Scientist: The target is an archaeal PadR family transcriptional regulator, or one domain of it: MPIERLKKKTREELLWPYLLKLLLIEPAYAYELRKKVNENFGWKPPLTTSYTVLYRLERKEYITGTWEKEKGRPRKYYQITDKGEDLLKEGRSYFKDLQEKLFEDLDQLI

The starting design is an 83-residue minibinder: DEEEFDSLDDIEYEILKPIAKKFVKALKPLEKAAEENDEDDEDDEDAFAKAFTKVLDPVAEILDPEQFDDFLDIFEDALNEED

Predicted complex (target, then binder):
Amino acid sequence: MPIERLKKKTREELLWPYLLKLLLIEPAYAYELRKKVNENFGWKPPLTTSYTVLYRLERKEYITGTWEKEKGRPRKYYQITDKGEDLLKEGRSYFKDLQEKLFEDLDQLI
Amino acid sequence: DEEEFDSLDDIEYEILKPIAKKFVKALKPLEKAAEENDEDDEDDEDAFAKAFTKVLDPVAEILDPEQFDDFLDIFEDALNEED
């Protein structure tokens, strides 16, 4: 139970780092990102959650989106911004510090 | 008073919560259609994406950025209650 809650808290409830990482690798259409999360990280985010997080990231200018025609369909195409890159760096620093403080010495204590 | 939102007063919350629930109710059938198909059904995801923008854009136009961020928290809470 606690480990399943940890997975939820660090996956679907913490989706923005996964999306920023994928957009740092390459720009992408919104509809591609759920599949890319699954392919790169082994879990598939819910559809509404994914669009909500993208909407929030765009409004805060961590990503930019443009409506483009792809295969004759209007689709949202996203790119990460410098601000989004900086946010991802901040997230990395936070998780690195947390991992060090919580787990680095675990084997020494058990 | 159990849920606190930094940018919304109690009256604004009581107005926006039913709106968020209506949005979730409208989007859930489209989400299920897009998620239940075997392959990537681009028509179903296109229908979801269009509906998603249609419901959220007007609220984003009315609320300031911090208030809209709180609205999205209400929306996500309502989404999780459907599960």

What is the site like?

Colleague: The target offers a helix bearing Leu47, Thr48, Tyr51, Thr52 and Tyr55, followed by the basic Arg56, Arg59 and Lys60. Nearby lie its Tyr31 and Arg34, and strands carrying Trp67, Arg73 and Arg75. All structures and binding effects here come from computation, not measurement.

Scientist: What do the binder mutations Glu31Asp, Leu72Lys and Asp73Phe do in the first round?

Colleague: Glu31, in helix 1, touches target Leu47 and hydrogen-bonds to Thr48. In helix 3, Leu72 rests against target Thr52 and Arg56, while Asp73 pairs with that arginine. Predicted affinity decreases sharply, and no reliable pose emerges. Removing an acid and adding a lysine beside an arginine may be to blame.

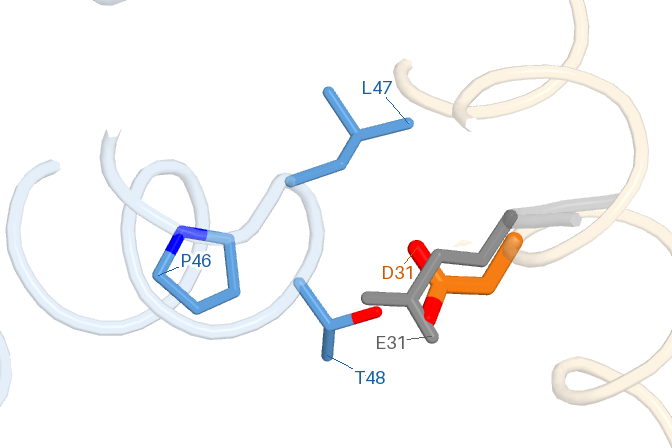
Glu31Asp is overlaid on the earlier pose near target Leu47 and Thr48, with the old side chain gray, the new one orange and target residues blue. Only one of the repeated predictions is pictured each time, with dashes for its possible hydrogen bonds; the text counts only contacts that most of the models share.

Scientist: From the start again, what about Glu42Trp, Glu45Arg and Phe68Tyr?

Colleague: In helix 2, Glu42 pairs with target Lys71, Arg73 and Arg75, and Glu45 contacts target Tyr31, Leu47 and Tyr51. Phe68, in helix 3, meets target Tyr55 and Arg59. There is a large decrease in predicted affinity. The binder's placement is uncertain, but this basic surface probably favors the acids.

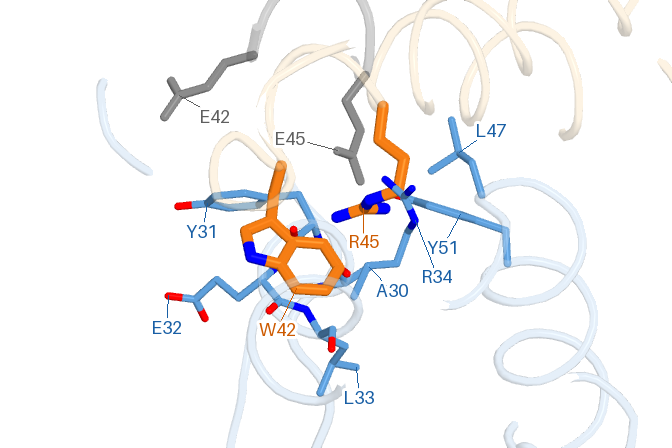
Glu45Arg and Glu42Trp are overlaid on the earlier pose, with target Tyr31, Arg34 and Tyr51.

Scientist: And Glu45Tyr, Leu56Tyr, Asp57Tyr and Asp73Ala?

Colleague: Glu45 hydrogen-bonds to target Tyr51, Leu56 and Asp57 in helix 2 meet target Tyr55, and Asp73 pairs with target Arg56. Predicted affinity decreases steeply. Without a dependable pose, crowding and lost negative charge are only guesses.

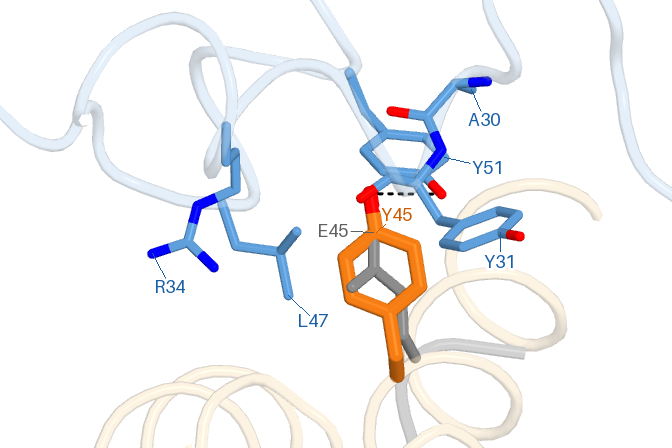
Glu45Tyr is shown with target Tyr31, Arg34, Leu47 and Tyr51.

Scientist: How about Glu31Arg, Ala34Ser, Glu35Arg and Pro65Ala?

Colleague: In helix 1, Glu31 holds target Thr48, Ala34 grazes target Leu47, and Glu35 engages target Arg34 and Leu47. Pro65, in helix 3, brushes target Arg59. Predicted affinity decreases. Neither new arginine makes a firm contact, while Ser34 and Ala65 remain marginal, so the lost hydrogen bonds and salt bridge are the likely cost.

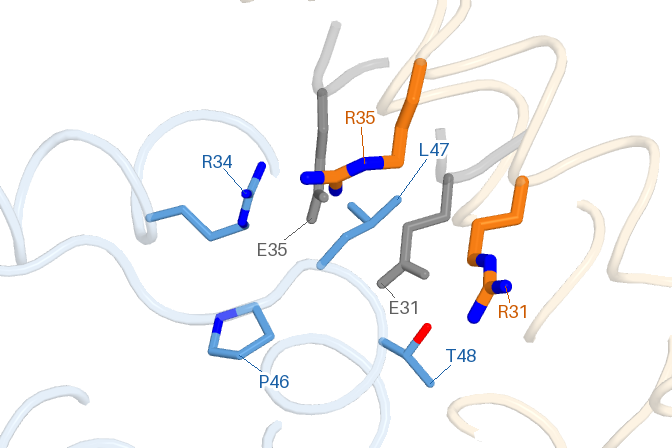
Glu31Arg and Glu35Arg appear with target Arg34, Leu47 and Thr48.

Scientist: What happens with Glu45Asn, Ala60Val, Leu72Met and Asp73Asn?

Colleague: Glu45 sits among target Tyr31, Leu47 and Tyr51, Ala60 touches target Tyr55 and Arg59, and Leu72 and Asp73 meet target Arg56. Predicted affinity decreases greatly, leaving no trustworthy pose. Neutralizing two acids may weaken attraction to the basic site.

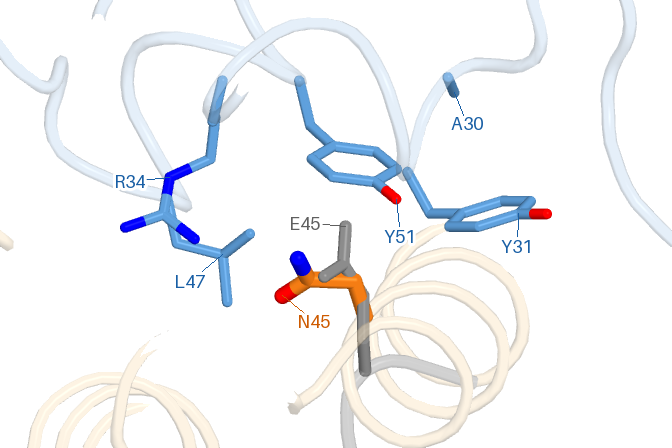
Glu45Asn is overlaid on the earlier pose beside target Tyr31, Arg34 and Tyr51.

Scientist: What of Lys28Leu, Glu31Asp, Ala49Gln and Ala60Lys?

Colleague: Lys28, in helix 1, has no lasting contact, and Glu31 meets target Leu47 and Thr48. In helix 2, Ala49 touches target Tyr51, and Ala60 target Tyr55 and Arg59. Predicted affinity increases, making this the best design so far.

The shorter Asp31 keeps the hydrogen bonds to target Thr48, Gln49 also reaches target Trp67, and the backbone of binder Lys60 bonds to target Arg59. Binder Glu45 takes over from Glu35 in pairing with target Arg34. Broader coverage may explain the gain, though no mutation can be credited alone.

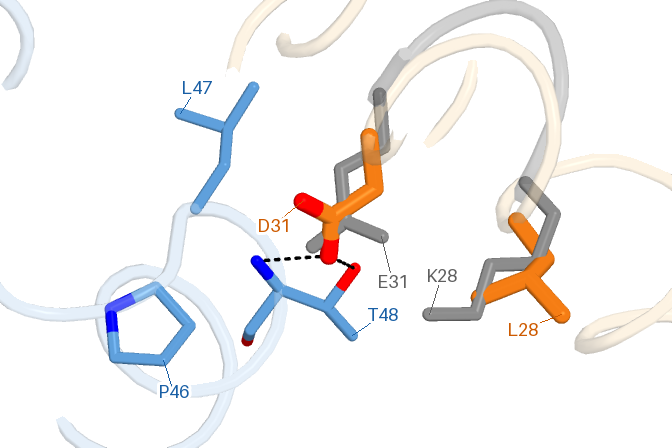
Glu31Asp and Lys28Leu are shown with target Pro46, Leu47 and Thr48.

Scientist: Carrying those four forward, what do Leu56Ile, Leu63Ile and Glu66Val do?

Colleague: Leu56 lies against target Tyr55, the loop residue Leu63 bonds through its backbone to target Arg59, and Glu66 in helix 3 has no regular partner. Here predicted affinity decreases. Ile56 keeps its contact and Val66 grazes target Arg59, but Ile63 loses its bond and binder Asp69 releases target Arg56. The beta-branched side chains may shift the loop and helix 3.

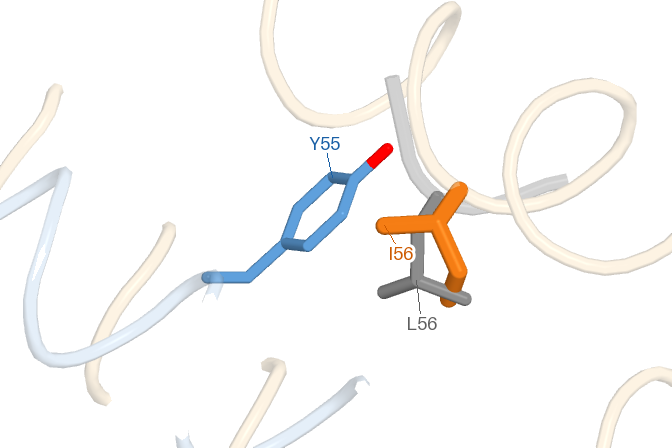
Leu56Ile is shown beside target Tyr55.

Scientist: And Ala47Asp, Leu79Phe and Asp83Gln?

Colleague: Leu79, in helix 3, touches target Thr48, while Ala47 in helix 2 and the terminal Asp83 have no stable contacts. The round increases predicted affinity and gives the new best design so far. Phe79 still meets target Thr48, and the other two remain unengaged. Elsewhere, binder Glu35 pairs with target Arg34, Glu42 bonds to target Tyr29, and Glu45 to the backbone of target Tyr31. The ring may seat the binder better, but its effect is not isolated.

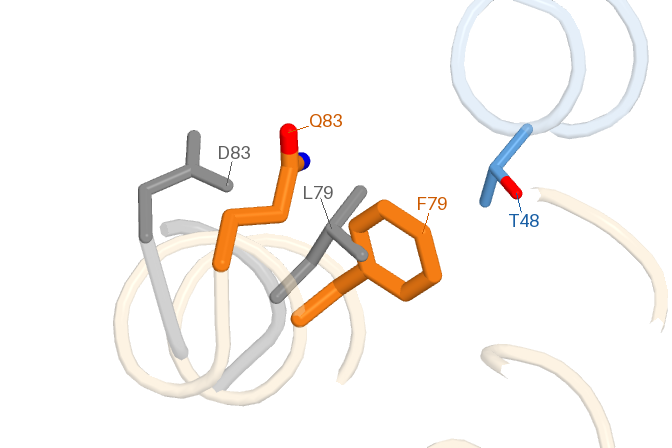
Leu79Phe and Asp83Gln appear with target Thr48.

Scientist: With those kept too, what about Asp31Gln, Phe75Tyr and Glu76Ser?

Colleague: Asp31 and helix 3's Phe75 meet target Thr48, while Glu76 touches target Thr52 and pairs with Arg56. Predicted affinity decreases sharply. Gln31 touches target Leu47 instead, Tyr75 disengages, and Ser76 bonds to target Thr52 but cannot form the salt bridge. Loosening both patches probably hurts.

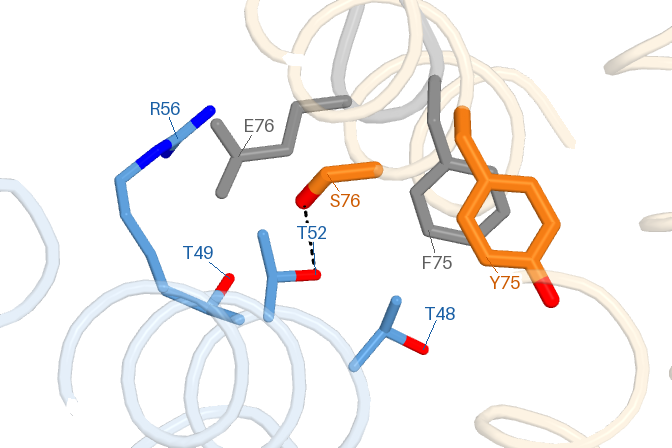
Glu76Ser and Phe75Tyr are shown with target Thr48, Thr52 and Arg56.

Scientist: How do Thr53Phe, Glu66Gln, Asp69Glu and Phe79Leu fare?

Colleague: Thr53, in helix 2, touches target Trp67. In helix 3, Glu66 grazes target Lys60, Asp69 pairs with target Arg56, and Phe79 meets target Thr48. The decrease in predicted affinity is large. Yet Phe53 adds target Tyr51 and Tyr55, and Glu69 adds salt bridges to target Arg59 and Lys60. The bonds to target Tyr29 and Tyr31 disappear, but the contacts do not clearly explain so large a loss.

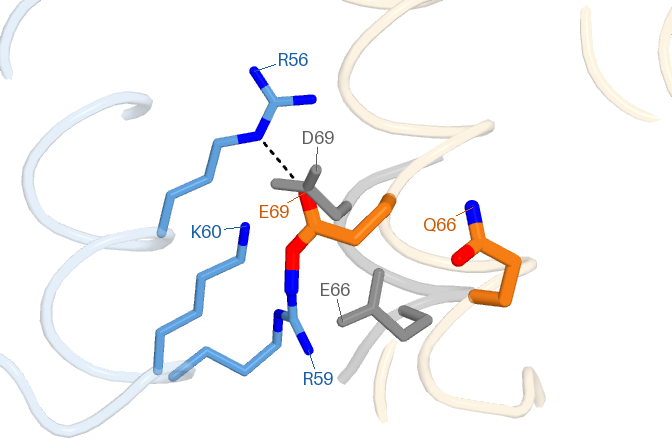
Asp69Glu and Glu66Gln appear with target Arg56, Arg59 and Lys60.

Scientist: Suppose Asp31Gln and Glu76Ser come with Phe79Leu?

Colleague: Asp31 and Phe79 contact target Thr48, and Glu76 contacts target Thr52 and Arg56. Predicted affinity decreases. This time Gln31 preserves the hydrogen bonds and Leu79 stays in touch, but Ser76 loses the salt bridge. Retaining Phe75 and the hold on target Thr48 may be why the loss is milder than with Phe75Tyr.

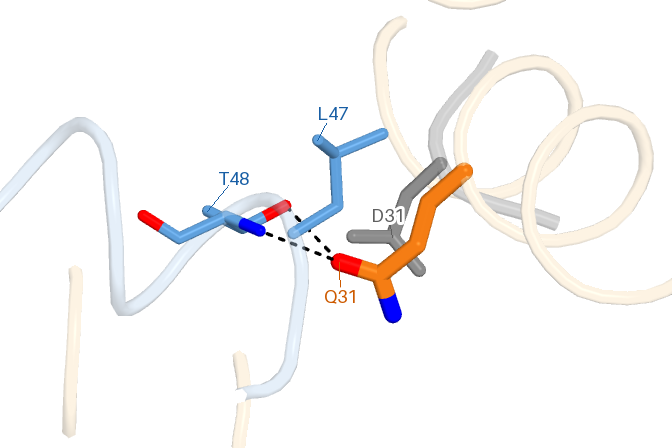
Asp31Gln is shown beside target Leu47 and Thr48.

Scientist: What about Asp1Ser, Asp73Ala and Glu76Ser?

Colleague: The terminal Asp1 has no target partner, whereas Asp73 and Glu76 both pair with target Arg56. This set decreases predicted affinity. Ala73 only skims that arginine and neither serine holds the target, which suggests the salt bridges matter.

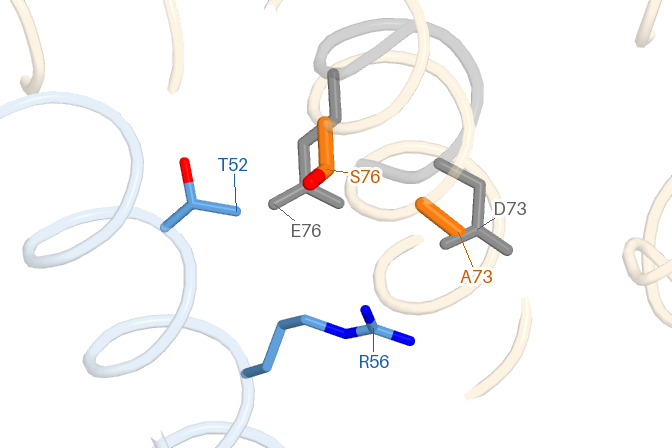
Glu76Ser and Asp73Ala appear with target Thr52 and Arg56.

Scientist: And Glu42Gln, Lys60Gln and Asp69Pro?

Colleague: Glu42 contacts target Tyr29, Tyr31 and Arg75. Binder Lys60 lies along target Tyr55 and Arg59 and pairs with Glu58, while Asp69 holds target Arg56. Predicted affinity decreases steeply. Gln42 keeps only target Tyr31, Gln60 only target Arg59, and Pro69 makes just glancing contact. The missing salt bridges probably contribute, and proline may also disturb helix 3.

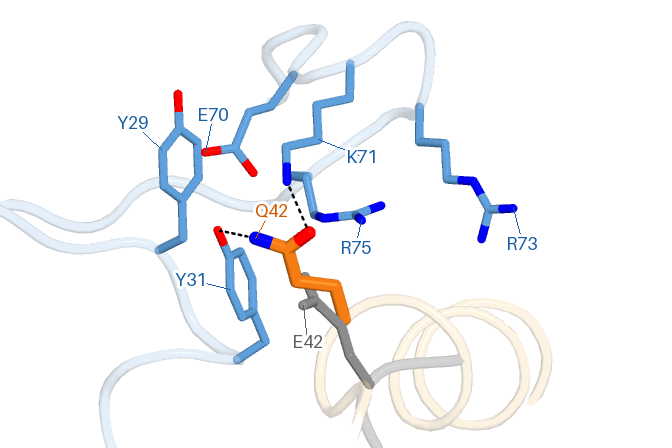
Glu42Gln is shown with target Tyr29, Tyr31, Arg73 and Arg75.

Scientist: What comes of Leu63Trp, Asp73Glu and Glu76Tyr?

Colleague: Leu63's backbone bonds to target Arg59, and both acids pair with target Arg56. A large decrease in predicted affinity follows. Glu73 keeps its salt bridge, but Trp63 disengages, and Tyr76 trades its bridge for contacts with target Glu12, Thr49 and Val53. These apparently cannot replace the lost arginine interactions.

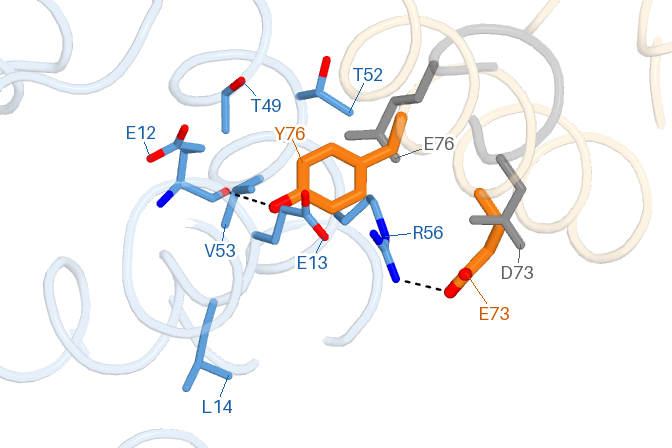
Glu76Tyr and Asp73Glu appear with target Glu12, Thr49, Thr52, Val53 and Arg56.

Scientist: How about Asp31Leu, Phe48Tyr, Phe68Met and Phe79Leu?

Colleague: Asp31 and Phe79 meet target Thr48. Phe48, in helix 2, covers target Leu47, Thr48 and Tyr51, and Phe68 spans target Tyr55 and Arg59. Predicted affinity decreases greatly. Leu31 and Leu79 touch target Thr48, but the hydrogen bonds are gone and Tyr48 leaves it, while Met68 loses target Tyr55. That threonine seems to need a polar partner as well as nonpolar cover.

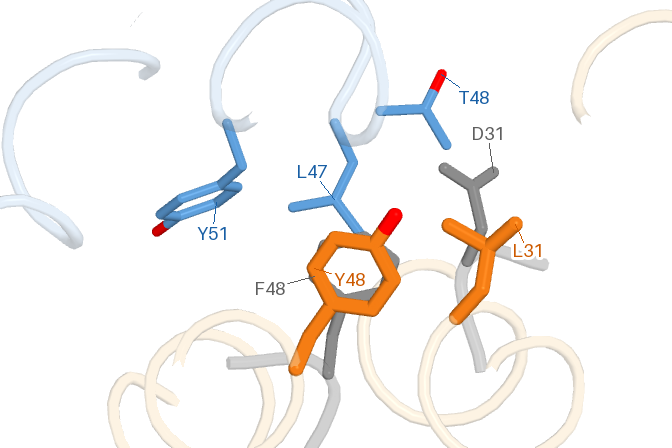
Phe48Tyr and Asp31Leu are shown with target Leu47, Thr48 and Tyr51.

Scientist: What do Glu35Phe, Glu42Phe and Phe52Tyr do?

Colleague: Glu35 pairs with target Arg34 and Glu42 with target Arg75, while Phe52 in helix 2 nestles among target Tyr51, Thr52 and Tyr55. Predicted affinity decreases sharply. Phe35 meets target Lys44 and Phe42 lies against target Lys71, Arg73 and Arg75, without charge pairing. Tyr52 bonds to target Thr52, but it, Leu56 and Asp57 all lose target Tyr55. The added hydroxyl may displace helix 2, compounding the lost salt bridges.

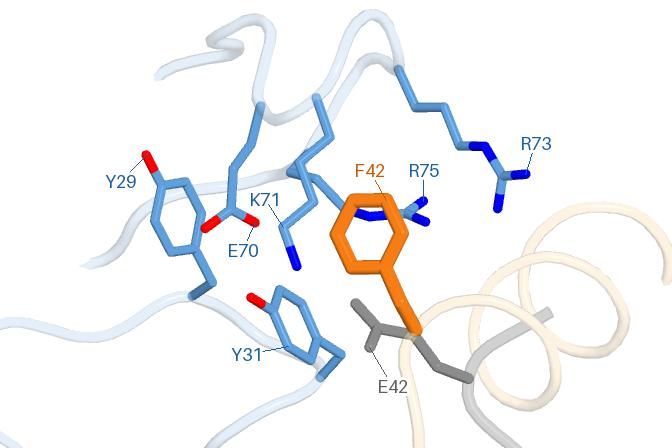
Glu42Phe appears with target Tyr31, Lys71, Arg73 and Arg75.

Scientist: Which design is best overall?

Colleague: The one from round eight, with Lys28Leu, Glu31Asp, Ala47Asp, Ala49Gln, Ala60Lys, Leu79Phe and Asp83Gln. Its predicted affinity is far above the start's, and its interface is modelled with confidence.

Its sequence is: DEEEFDSLDDIEYEILKPIAKKFVKALLPLDKAAEENDEDDEDDEDDFQKAFTKVLDPVKEILDPEQFDDFLDIFEDAFNEEQ

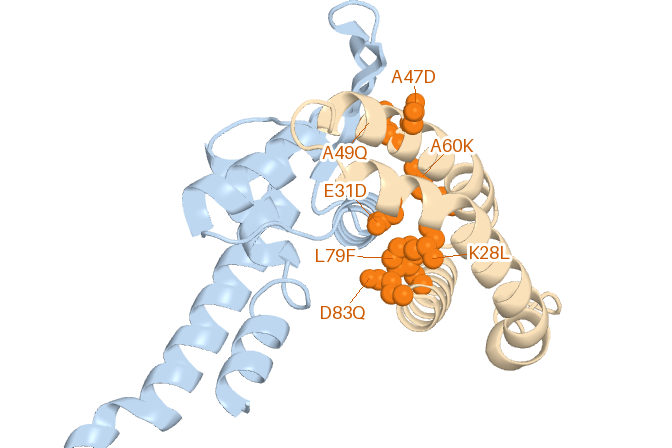
The final complex shows the target in pale blue and the binder in pale orange, with side chains that differ from the start as orange spheres.

Scientist: So what does this target want from a binder?

Colleague: The predictions favor a nonpolar center bordered by acids. Binder Phe48, Phe52, Leu56 and Phe68 cover the target helix from Leu47 to Arg59, with Gln49 and Lys60 extending the contact. Target Thr48 suits a hydrogen-bond acceptor such as Asp31, alongside Phe75 and Phe79. Acids at binder positions 42, 43 and 46 face target Arg73 and Arg75, those at 35 and 45 face target Arg34, and those at 69, 73 and 76 surround target Arg56.

The predictions disfavor neutralizing or reversing the interface acids, turning its phenylalanines into tyrosines, and disturbing the loop at binder Leu63. Since the mutations come in groups, each preference is an inference, but extra aromatic contact does not appear to make up for lost charge pairing.